User: The target is a bacterial protein containing a bifunctional deaminase-reductase C-terminal domain, from Actinomycetes.

Its sequence is: MGHNLPKVIITTTASIDGRITLSRDARLIQPEAARRWATMKPDGADELLGSRRAEHGATVTIEGSGSFVDDDGPPIVLPNPELPESELRRDVIPRRTPLWFVVADSRGRVDWSFTGDDTTSLLILVCDATPLGYLQLLRDKGISYLNAGREQVDLEEGLAKIAATLGAHTVVADSGGTFNAALLRAGLVDEIDVVILPGLIGGTGTPSIMDGNPLGSTGLPIRTELIDAQITPTGMVRTRYRVINESGPKAEQRV

The starting design, an 84-residue minibinder, is: KPFSADELLENFFEFKDKLMFDLRKMKKEGFSKEEIKEEFLRQAKKFIKKRREYYGSENYEVFVILLYQIQALYNEMKLMLEEK

Folding the sequences together gives this model.
Amino acid sequence: MGHNLPKVIITTTASIDGRITLSRDARLIQPEAARRWATMKPDGADELLGSRRAEHGATVTIEGSGSFVDDDGPPIVLPNPELPESELRRDVIPRRTPLWFVVADSRGRVDWSFTGDDTTSLLILVCDATPLGYLQLLRDKGISYLNAGREQVDLEEGLAKIAATLGAHTVVADSGGTFNAALLRAGLVDEIDVVILPGLIGGTGTPSIMDGNPLGSTGLPIRTELIDAQITPTGMVRTRYRVINESGPKAEQRV
Amino acid sequence: KPFSADELLENFFEFKDKLMFDLRKMKKEGFSKEEIKEEFLRQAKKFIKKRREYYGSENYEVFVILLYQIQALYNEMKLMLEEK
Repeated sequence: MGHNLPKVIITTTASIDGRITLSRDARLIQPEAARRWATMKPDGADELLGSRRAEHGATVTIEGSGSFVDDDGPPIVLPNPELPESELRRDVIPRRTPLWFVVADSRGRVDWSFTGDDTTSLLILVCDATPLGYLQLLRDKGISYLNAGREQVDLEEGLAKIAATLGAHTVVADSGGTFNAALLRAGLVDEIDVVILPGLIGGTGTPSIMDGNPLGSTGLPIRTELIDAQITPTGMVRTRYRVINESGPKAEQRV
Repeated sequence: KPFSADELLENFFEFKDKLMFDLRKMKKEGFSKEEIKEEFLRQAKKFIKKRREYYGSENYEVFVILLYQIQALYNEMKLMLEEK
């Protein structure tokens, strides 16, 4: 059992056919893609989509670094470490705010330009394999970070530290299908909250609510139980499902 | 003001076009990479402040969208600085 793990809720927005973007190459932060995506959004969509974190009472969101850099993009230039490794490898929170935006970045791939404001702070989950120069970069920019895992960020350890150090009871993951799959398959998710937009996208390989490696020949679907379903006057459907974890720290025990 | 992700995105597109034009001009005129990065940060800070004030500074969704937008643009600017 993962003691003091927060409640983890995946929030996502998808087409009827479960797609979270238009294609593998379309990023919704690009204006052209976002305008095309918006043709599925009826009145009230932005307010509904933007309210879920607060409705769940989450003071923390979490996602992977893949939202910010391509896997095959150029490496960032790192400073030489100026502090000893033992000092750089400790957990560091130079300032605290009511809300947190957390990114898992095992390899230290994102050179951050905007790190927070008076109400919200960026925090990076790193690991033993994260270059010391990256930790120095985070220190130089006053960015909070927590060490969780060895060769890559261990999401269970990271979530436990988030709960302990930030006082977080609920964490929302609003990320891509690969990160969602990592959380789900590790048995870390309590609920998935999906808003279905009135549209169909299609396409083999179009990113979906849950991606990651194909289910193995002996693998089973992750089961859920319906919590709630709403139909909006403008044609959106919001469903919330409790995740039934068969393994991992939130696994349900057999009687 | 009611939050609109579409409106914020349109504002960002206009900002991006203007900013990248200004930064490419600075590069053509021989400004250092450090000077260009400083100008990026100056204009980005102003854009962020204006959007936060317009929608309310405690609107978390606005914060997240701005973080994505500005970080993507920063990465694009860094690639532009390395072009010949």

Where does the binder sit?

Expert: Its third helix lies across an aromatic patch formed by target F68, F101, W112 and F114. Its second helix reaches the target loop around D117, while its first meets target P31, R35, K41 and D46. All structures and effects on binding here are computed, judged from a predicted interface rather than measured. Each candidate is compared with the reference, the best design so far.

User: What does the substitution F13Y do in the binder's first helix?

Expert: The candidate ranks about the same, so the starting design remains the reference. Tyrosine rests against target P31 just as phenylalanine does, and its added hydroxyl finds no hydrogen-bond partner on the target.

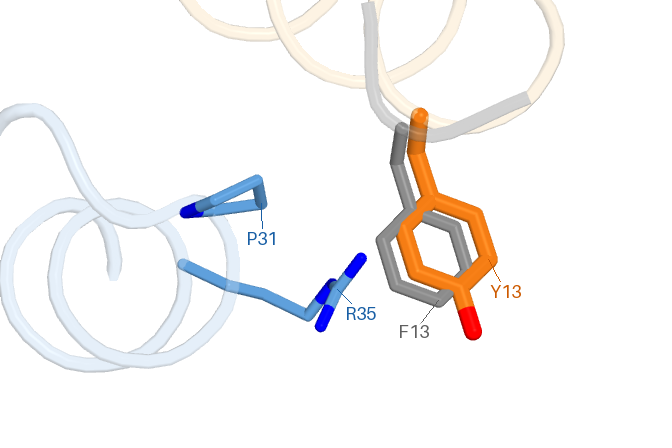
F13Y is shown near target P31 and R35, with the old side chain gray, the new one orange and target residues blue. The close-ups each come from a single predicted structure, whose polar contacts are dashed; the discussion ignores those that don't recur across predictions.

User: What about F3A, Y60E and K78H together?

Expert: The modelled interaction gets weaker, and none is kept. In the third helix, Y60 lies against target R53, T61, L99 and T120, hydrogen-bonding to T61 and the W100 backbone. Glutamate retains only the R53 contact and the T61 bond. Farther along, histidine loses the salt bridge from K78 to target D111, while position 3, near the binder's N-terminus, makes little contact either way. Lost packing and lost charge pairing could both contribute.

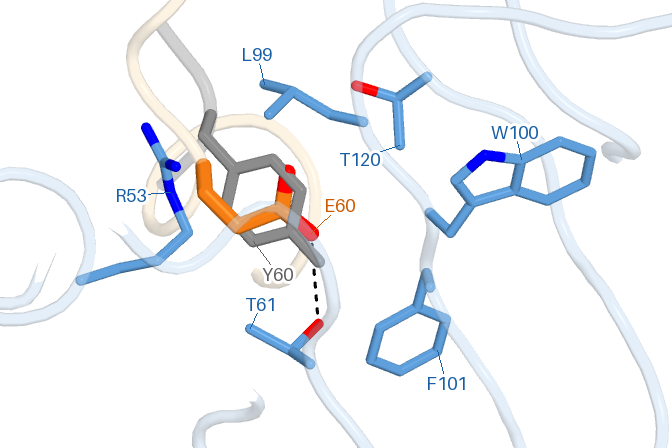
Y60E is shown with target R53, T61, L99, W100 and T120.

User: And Y60M alone?

Expert: This ranks better and becomes the reference. Methionine gives up the tyrosine's hydrogen bonds but stays against target R53, L99 and T120 and also reaches F101. A flexible, nonpolar chain may fit this partly hydrophobic spot more comfortably than a rigid ring. Elsewhere, binder R52 gains a hydrogen bond to target T120 and binder L67 meets target W112, though binder N75 loses its bond to the target F68 backbone.

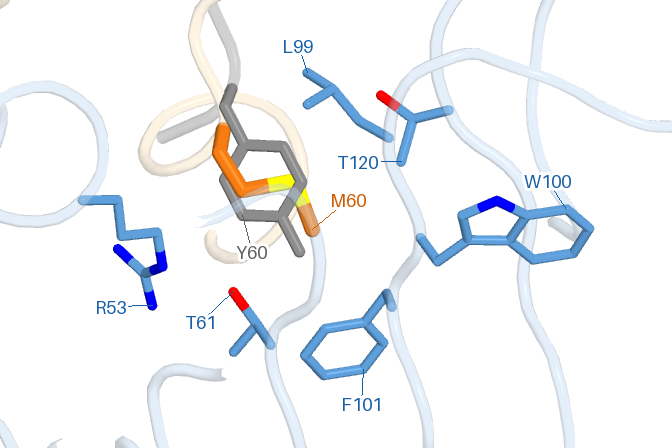
Y60M appears among target R53, T61, L99, F101 and T120.

User: How does F13L compare?

Expert: The modelled interaction is essentially unchanged, and F13 stays. Leucine also leans on target P31, which suggests that this contact does not need an aromatic ring.

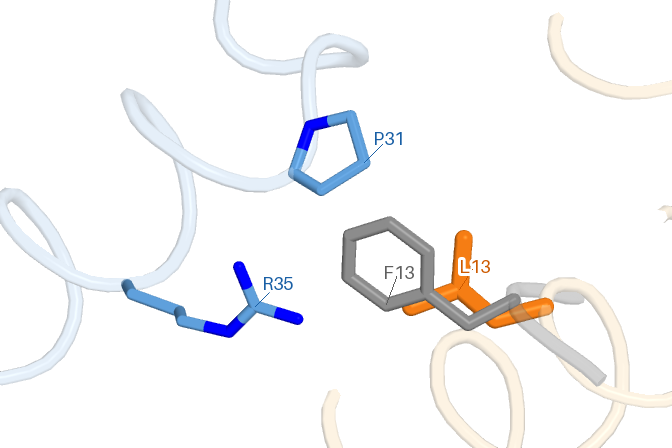
F13L is drawn beside target P31 and R35.

User: What happens with F3T, F12R and L67A?

Expert: The candidate ranks worse and is set aside. L67, in the middle of the third helix, nestles among target F68, F101, W112 and F114, whereas alanine reaches only F114. Threonine also loses the contact that F3 makes in this reference with target G50, and only grazes D46. Binder position 12 stays on the fringe of target P31. Underfilling the aromatic patch is a plausible cause, though L67A is not tested alone.

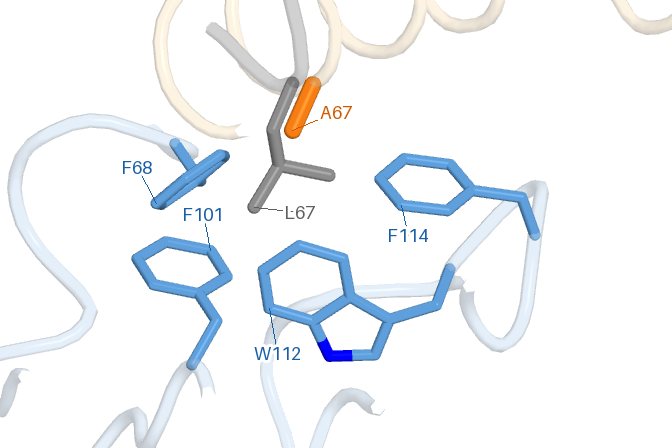
L67A faces target F68, F101, W112 and F114.

User: And F3R, F13Q and R52N?

Expert: These weaken the modelled interaction, so the reference holds. R52, on the second helix, forms a salt bridge with target D117 and a hydrogen bond to T120. The shorter, neutral asparagine manages only a hydrogen bond to D117. Binder Q13 has no lasting contact with target P31, and R3 loses the phenylalanine's fit against target D46 and G50. Any of these losses could matter.

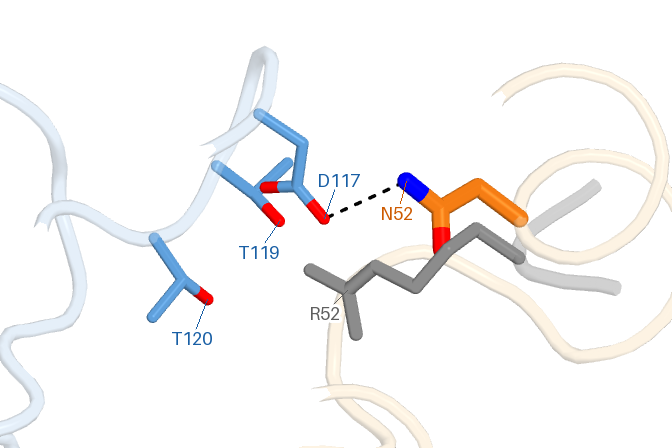
R52N is shown with target D117, T119 and T120.

User: What does N75W do, toward the end of the third helix?

Expert: It ranks worse, and asparagine is retained. N75 only brushes target F68, while tryptophan settles against target P74, and binder Q69 picks up target I29. These added contacts do not explain the decline.

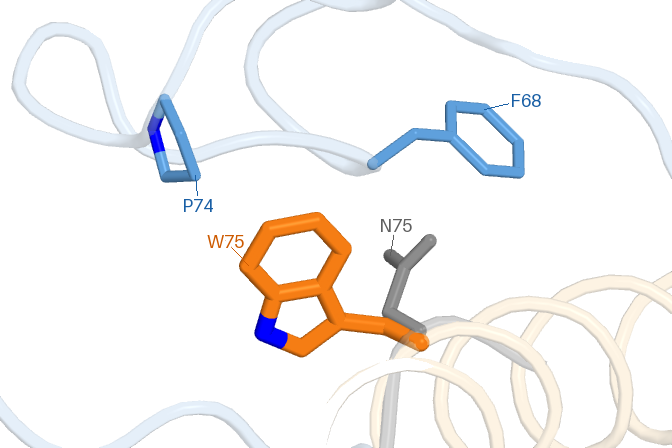
N75W appears near target F68 and P74.

User: What about Y74W next door?

Expert: The ranking hardly moves, so Y74 stays. Both rings lie on target S113 and hydrogen-bond to D111. Tryptophan adds a bond to the D111 backbone, but binder Q71 loses touch with target V110, so the changes may offset each other.

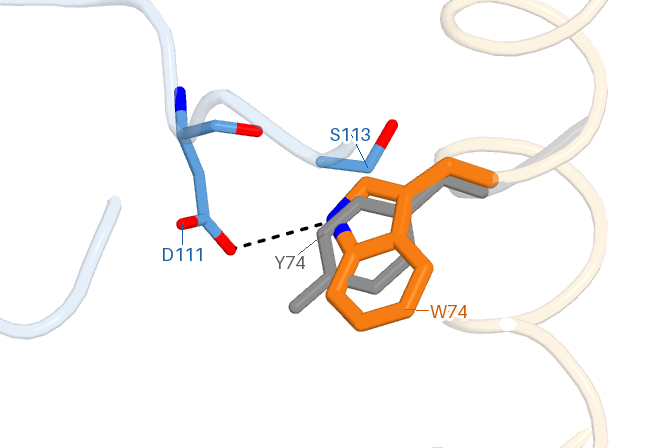
Y74W is drawn with target D111 and S113.

User: How does F13I fare?

Expert: It ranks level with the reference and is not adopted. Isoleucine covers target P31 as phenylalanine, tyrosine and leucine do. That contact alone seems indifferent to the exact shape of the hydrophobic group.

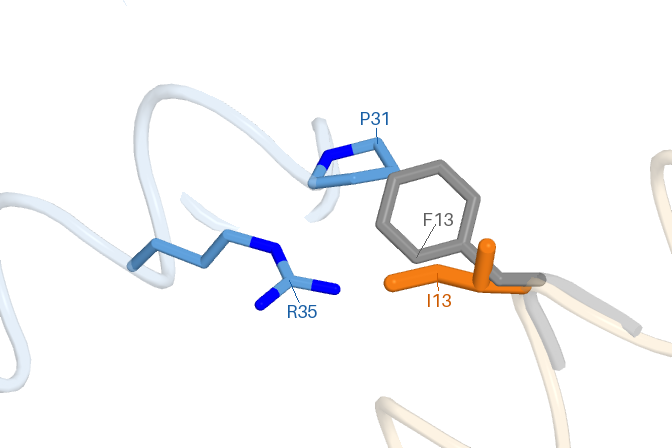
F13I sits beside target P31 and R35.

User: What follows from A5R, Y68I and Y74I?

Expert: The modelled interaction gets weaker, and all three are dropped. Binder Y68, on the third helix, contacts target I29, E63, S67 and F68 and hydrogen-bonds to E63. Isoleucine keeps only I29 and F68. Likewise, binder I74 still meets target S113 but lacks the tyrosine's bond to D111. In the first helix, R5 adds a bond to the target L28 backbone. Removing donors from two target carboxylates may outweigh that gain, and binder E61 also loses its salt bridge to target R53.

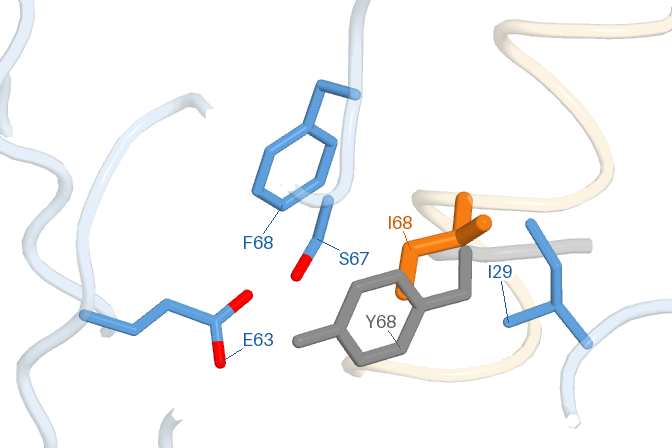
Y68I is shown with target I29, E63, S67 and F68.

User: And Y68H by itself?

Expert: The modelled interaction gets stronger, so Y68H joins Y60M in the reference. Histidine preserves the hydrogen bond to target E63 and stays against S67 and F68, while letting go of I29. A smaller polar ring may satisfy the carboxylate with less crowding, although no added contact accounts for the gain.

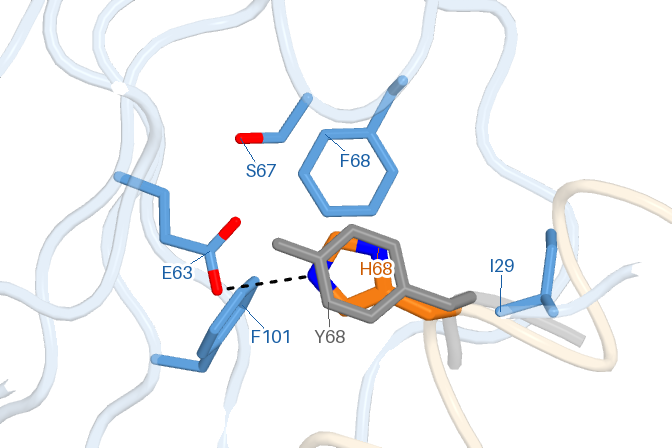
Y68H appears among target I29, E63, S67, F68 and F101.

User: What do F13W, V64S and Q69A do together?

Expert: This candidate ranks better, and all three carry forward. In the reference, F13 touches target Q30 and P31. Tryptophan extends across I29, A34 and R35 as well, and hydrogen-bonds to the I29 backbone. On the third helix, S64 meets target F101 as valine does, and A69 just grazes target I29, where Q69 has no stable partner. Binder L9 also gains contact with target I29, and binder S57 bonds to target T119. The broad indole with its NH donor is the likeliest contributor, but its effect is not separated from the others.

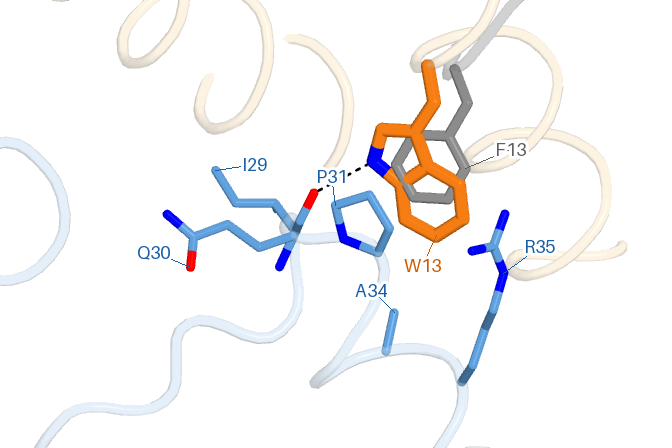
F13W is drawn with target I29, Q30, P31, A34 and R35.

User: What about F3L, R52L and L67I?

Expert: There is no appreciable change in rank, and the reference stands. Binder L3 keeps target G50 but not D46, L52 loses the arginine's polar links to target D117 and T120, and I67 retains only F101 of the target's aromatic patch. Binder M60 shifts toward target T59, V60 and T61. The contacts do not readily explain why so many losses are tolerated, but the result suggests that the R52 salt bridge is not indispensable.

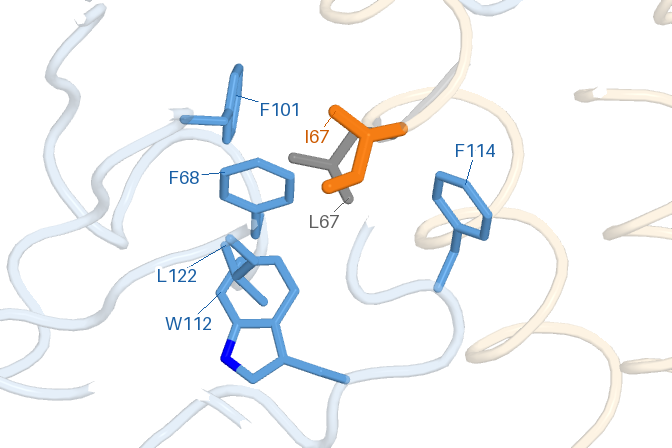
L67I is shown near target F68, F101, W112, F114 and L122.

User: What is the effect of A5E?

Expert: The modelled interaction holds steady, and alanine stays. The backbone hydrogen bond to target D46 persists. Glutamate adds a salt bridge to target K41 but also brings its negative charge close to D46, so attraction and repulsion may cancel.

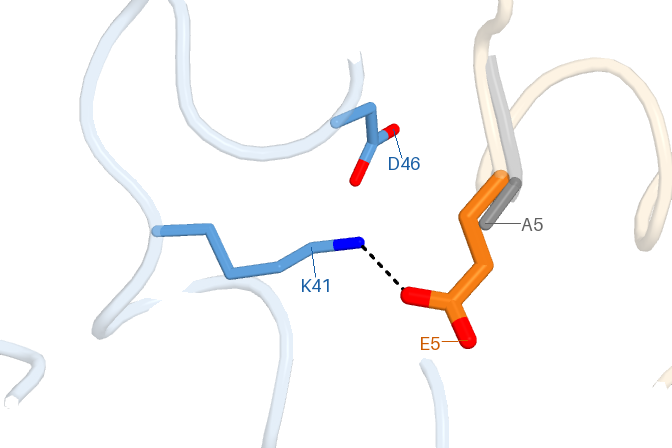
A5E appears with target K41 and D46.

User: And reversing the neighboring charge with D6R?

Expert: It ranks about the same and is not kept. Binder D6 pairs with target K41 while sitting near the like charge of D46. Arginine removes both the pairing and the repulsion, and its backbone bonds to D46. With opposite target charges side by side, neither sign seems to have an advantage.

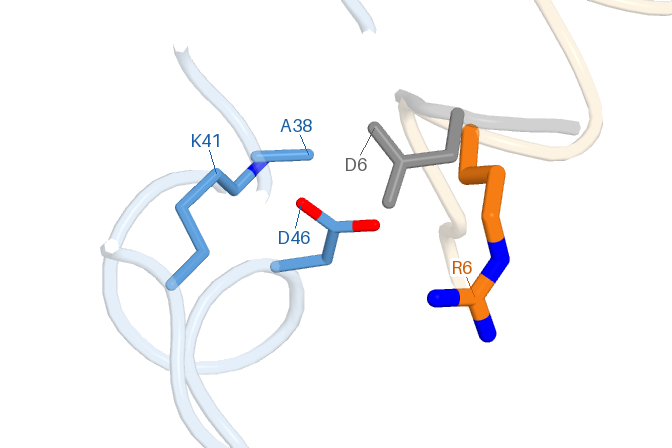
D6R is drawn near target A38, K41 and D46.

User: How do F3R, N59G and L67Y fare?

Expert: The candidate ranks far worse, leaving the reference in place. Binder Y67 keeps target F101, W112 and F114 and bonds to the F114 backbone, but loses the leucine's contact with F68. Binder R3 gives up the contacts of F3 with target D46 and G50, and binder A5 loses its backbone bond to D46. In the loop before the third helix, N59 only skims target G50, and glycine makes no lasting contact. Tyrosine may be too bulky or polar for the patch, and glycine may loosen the loop, but no single substitution can be blamed.

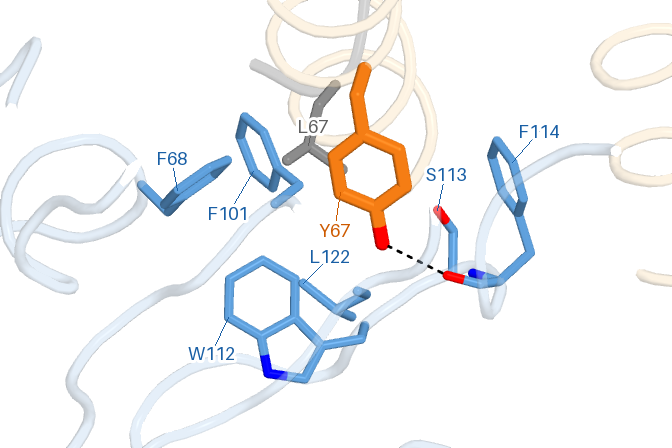
L67Y is shown among target F68, F101, W112, S113 and F114.

User: What about L41D, R52H and N59I?

Expert: The modelled interaction weakens, so none is taken up. On the second helix, L41 rests on target S113, which aspartate scarcely reaches. Binder H52 loses the arginine's links to target D117 and T120, while I59 remains marginal at target G50. Hydrogen bonds from binder S57 to target T119 and binder Q71 to target S113 also disappear. Since the candidate containing R52L tolerates losing the salt bridge, the disturbance around S113 may matter more here.

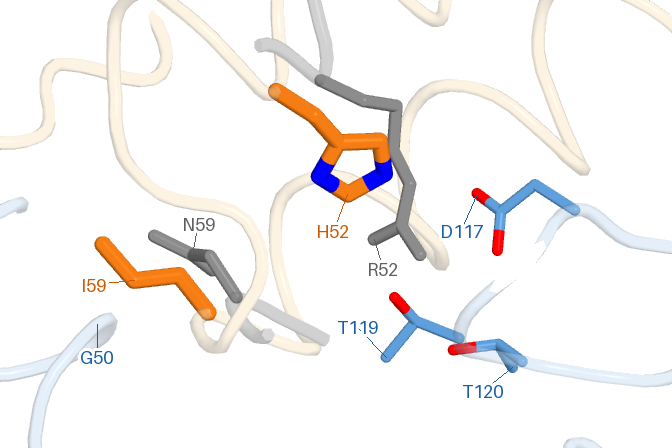
R52H and N59I appear with target G50, D117, T119 and T120.

User: Which design ranks best overall?

Expert: The one carrying F13W, Y60M, V64S, Y68H and Q69A. It ranks far better than the start, and its interface is predicted with confidence.

Its sequence is: KPFSADELLENFWEFKDKLMFDLRKMKKEGFSKEEIKEEFLRQAKKFIKKRREYYGSENMEVFSILLHAIQALYNEMKLMLEEK

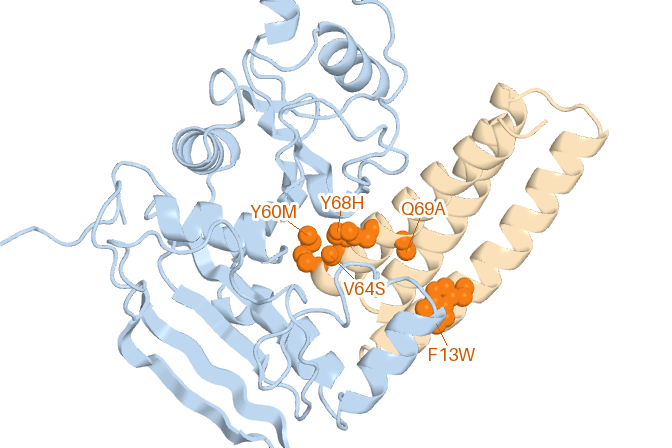
The whole final complex shows the target in pale blue and the binder in pale orange, with side chains that differ from the start as orange spheres.

User: What does this target want from a binder?

Expert: The predictions favor a third helix that lays nonpolar side chains on the target's aromatic patch: a flexible methionine at binder position 60, phenylalanine at 63 and leucine at 67. Beside them, they favor a compact hydrogen-bonding ring, histidine at 68, facing target E63. Only M60 and H68 are supported as gains by single substitutions. Binder Q71, never varied, joins Y74 and K78 in holding the target loop around D111 and S113.

At binder position 13, several hydrophobic residues rank alike, while tryptophan, spreading from target I29 to R35, belongs to the best-ranked combination. That design also keeps F3, L41 and the R52 salt bridge to target D117, though leucines at 3 and 52 and isoleucine at 67 are tolerated together. Changing charge through A5E or D6R brings no predicted benefit.

The predictions disfavor tryptophan at binder position 75. Less certainly, because the evidence comes from combined substitutions, they argue against alanine or tyrosine at 67, acidic residues at 41 or 60, small or charged residues at 3, and a side chain at 68 that cannot hydrogen-bond to target E63.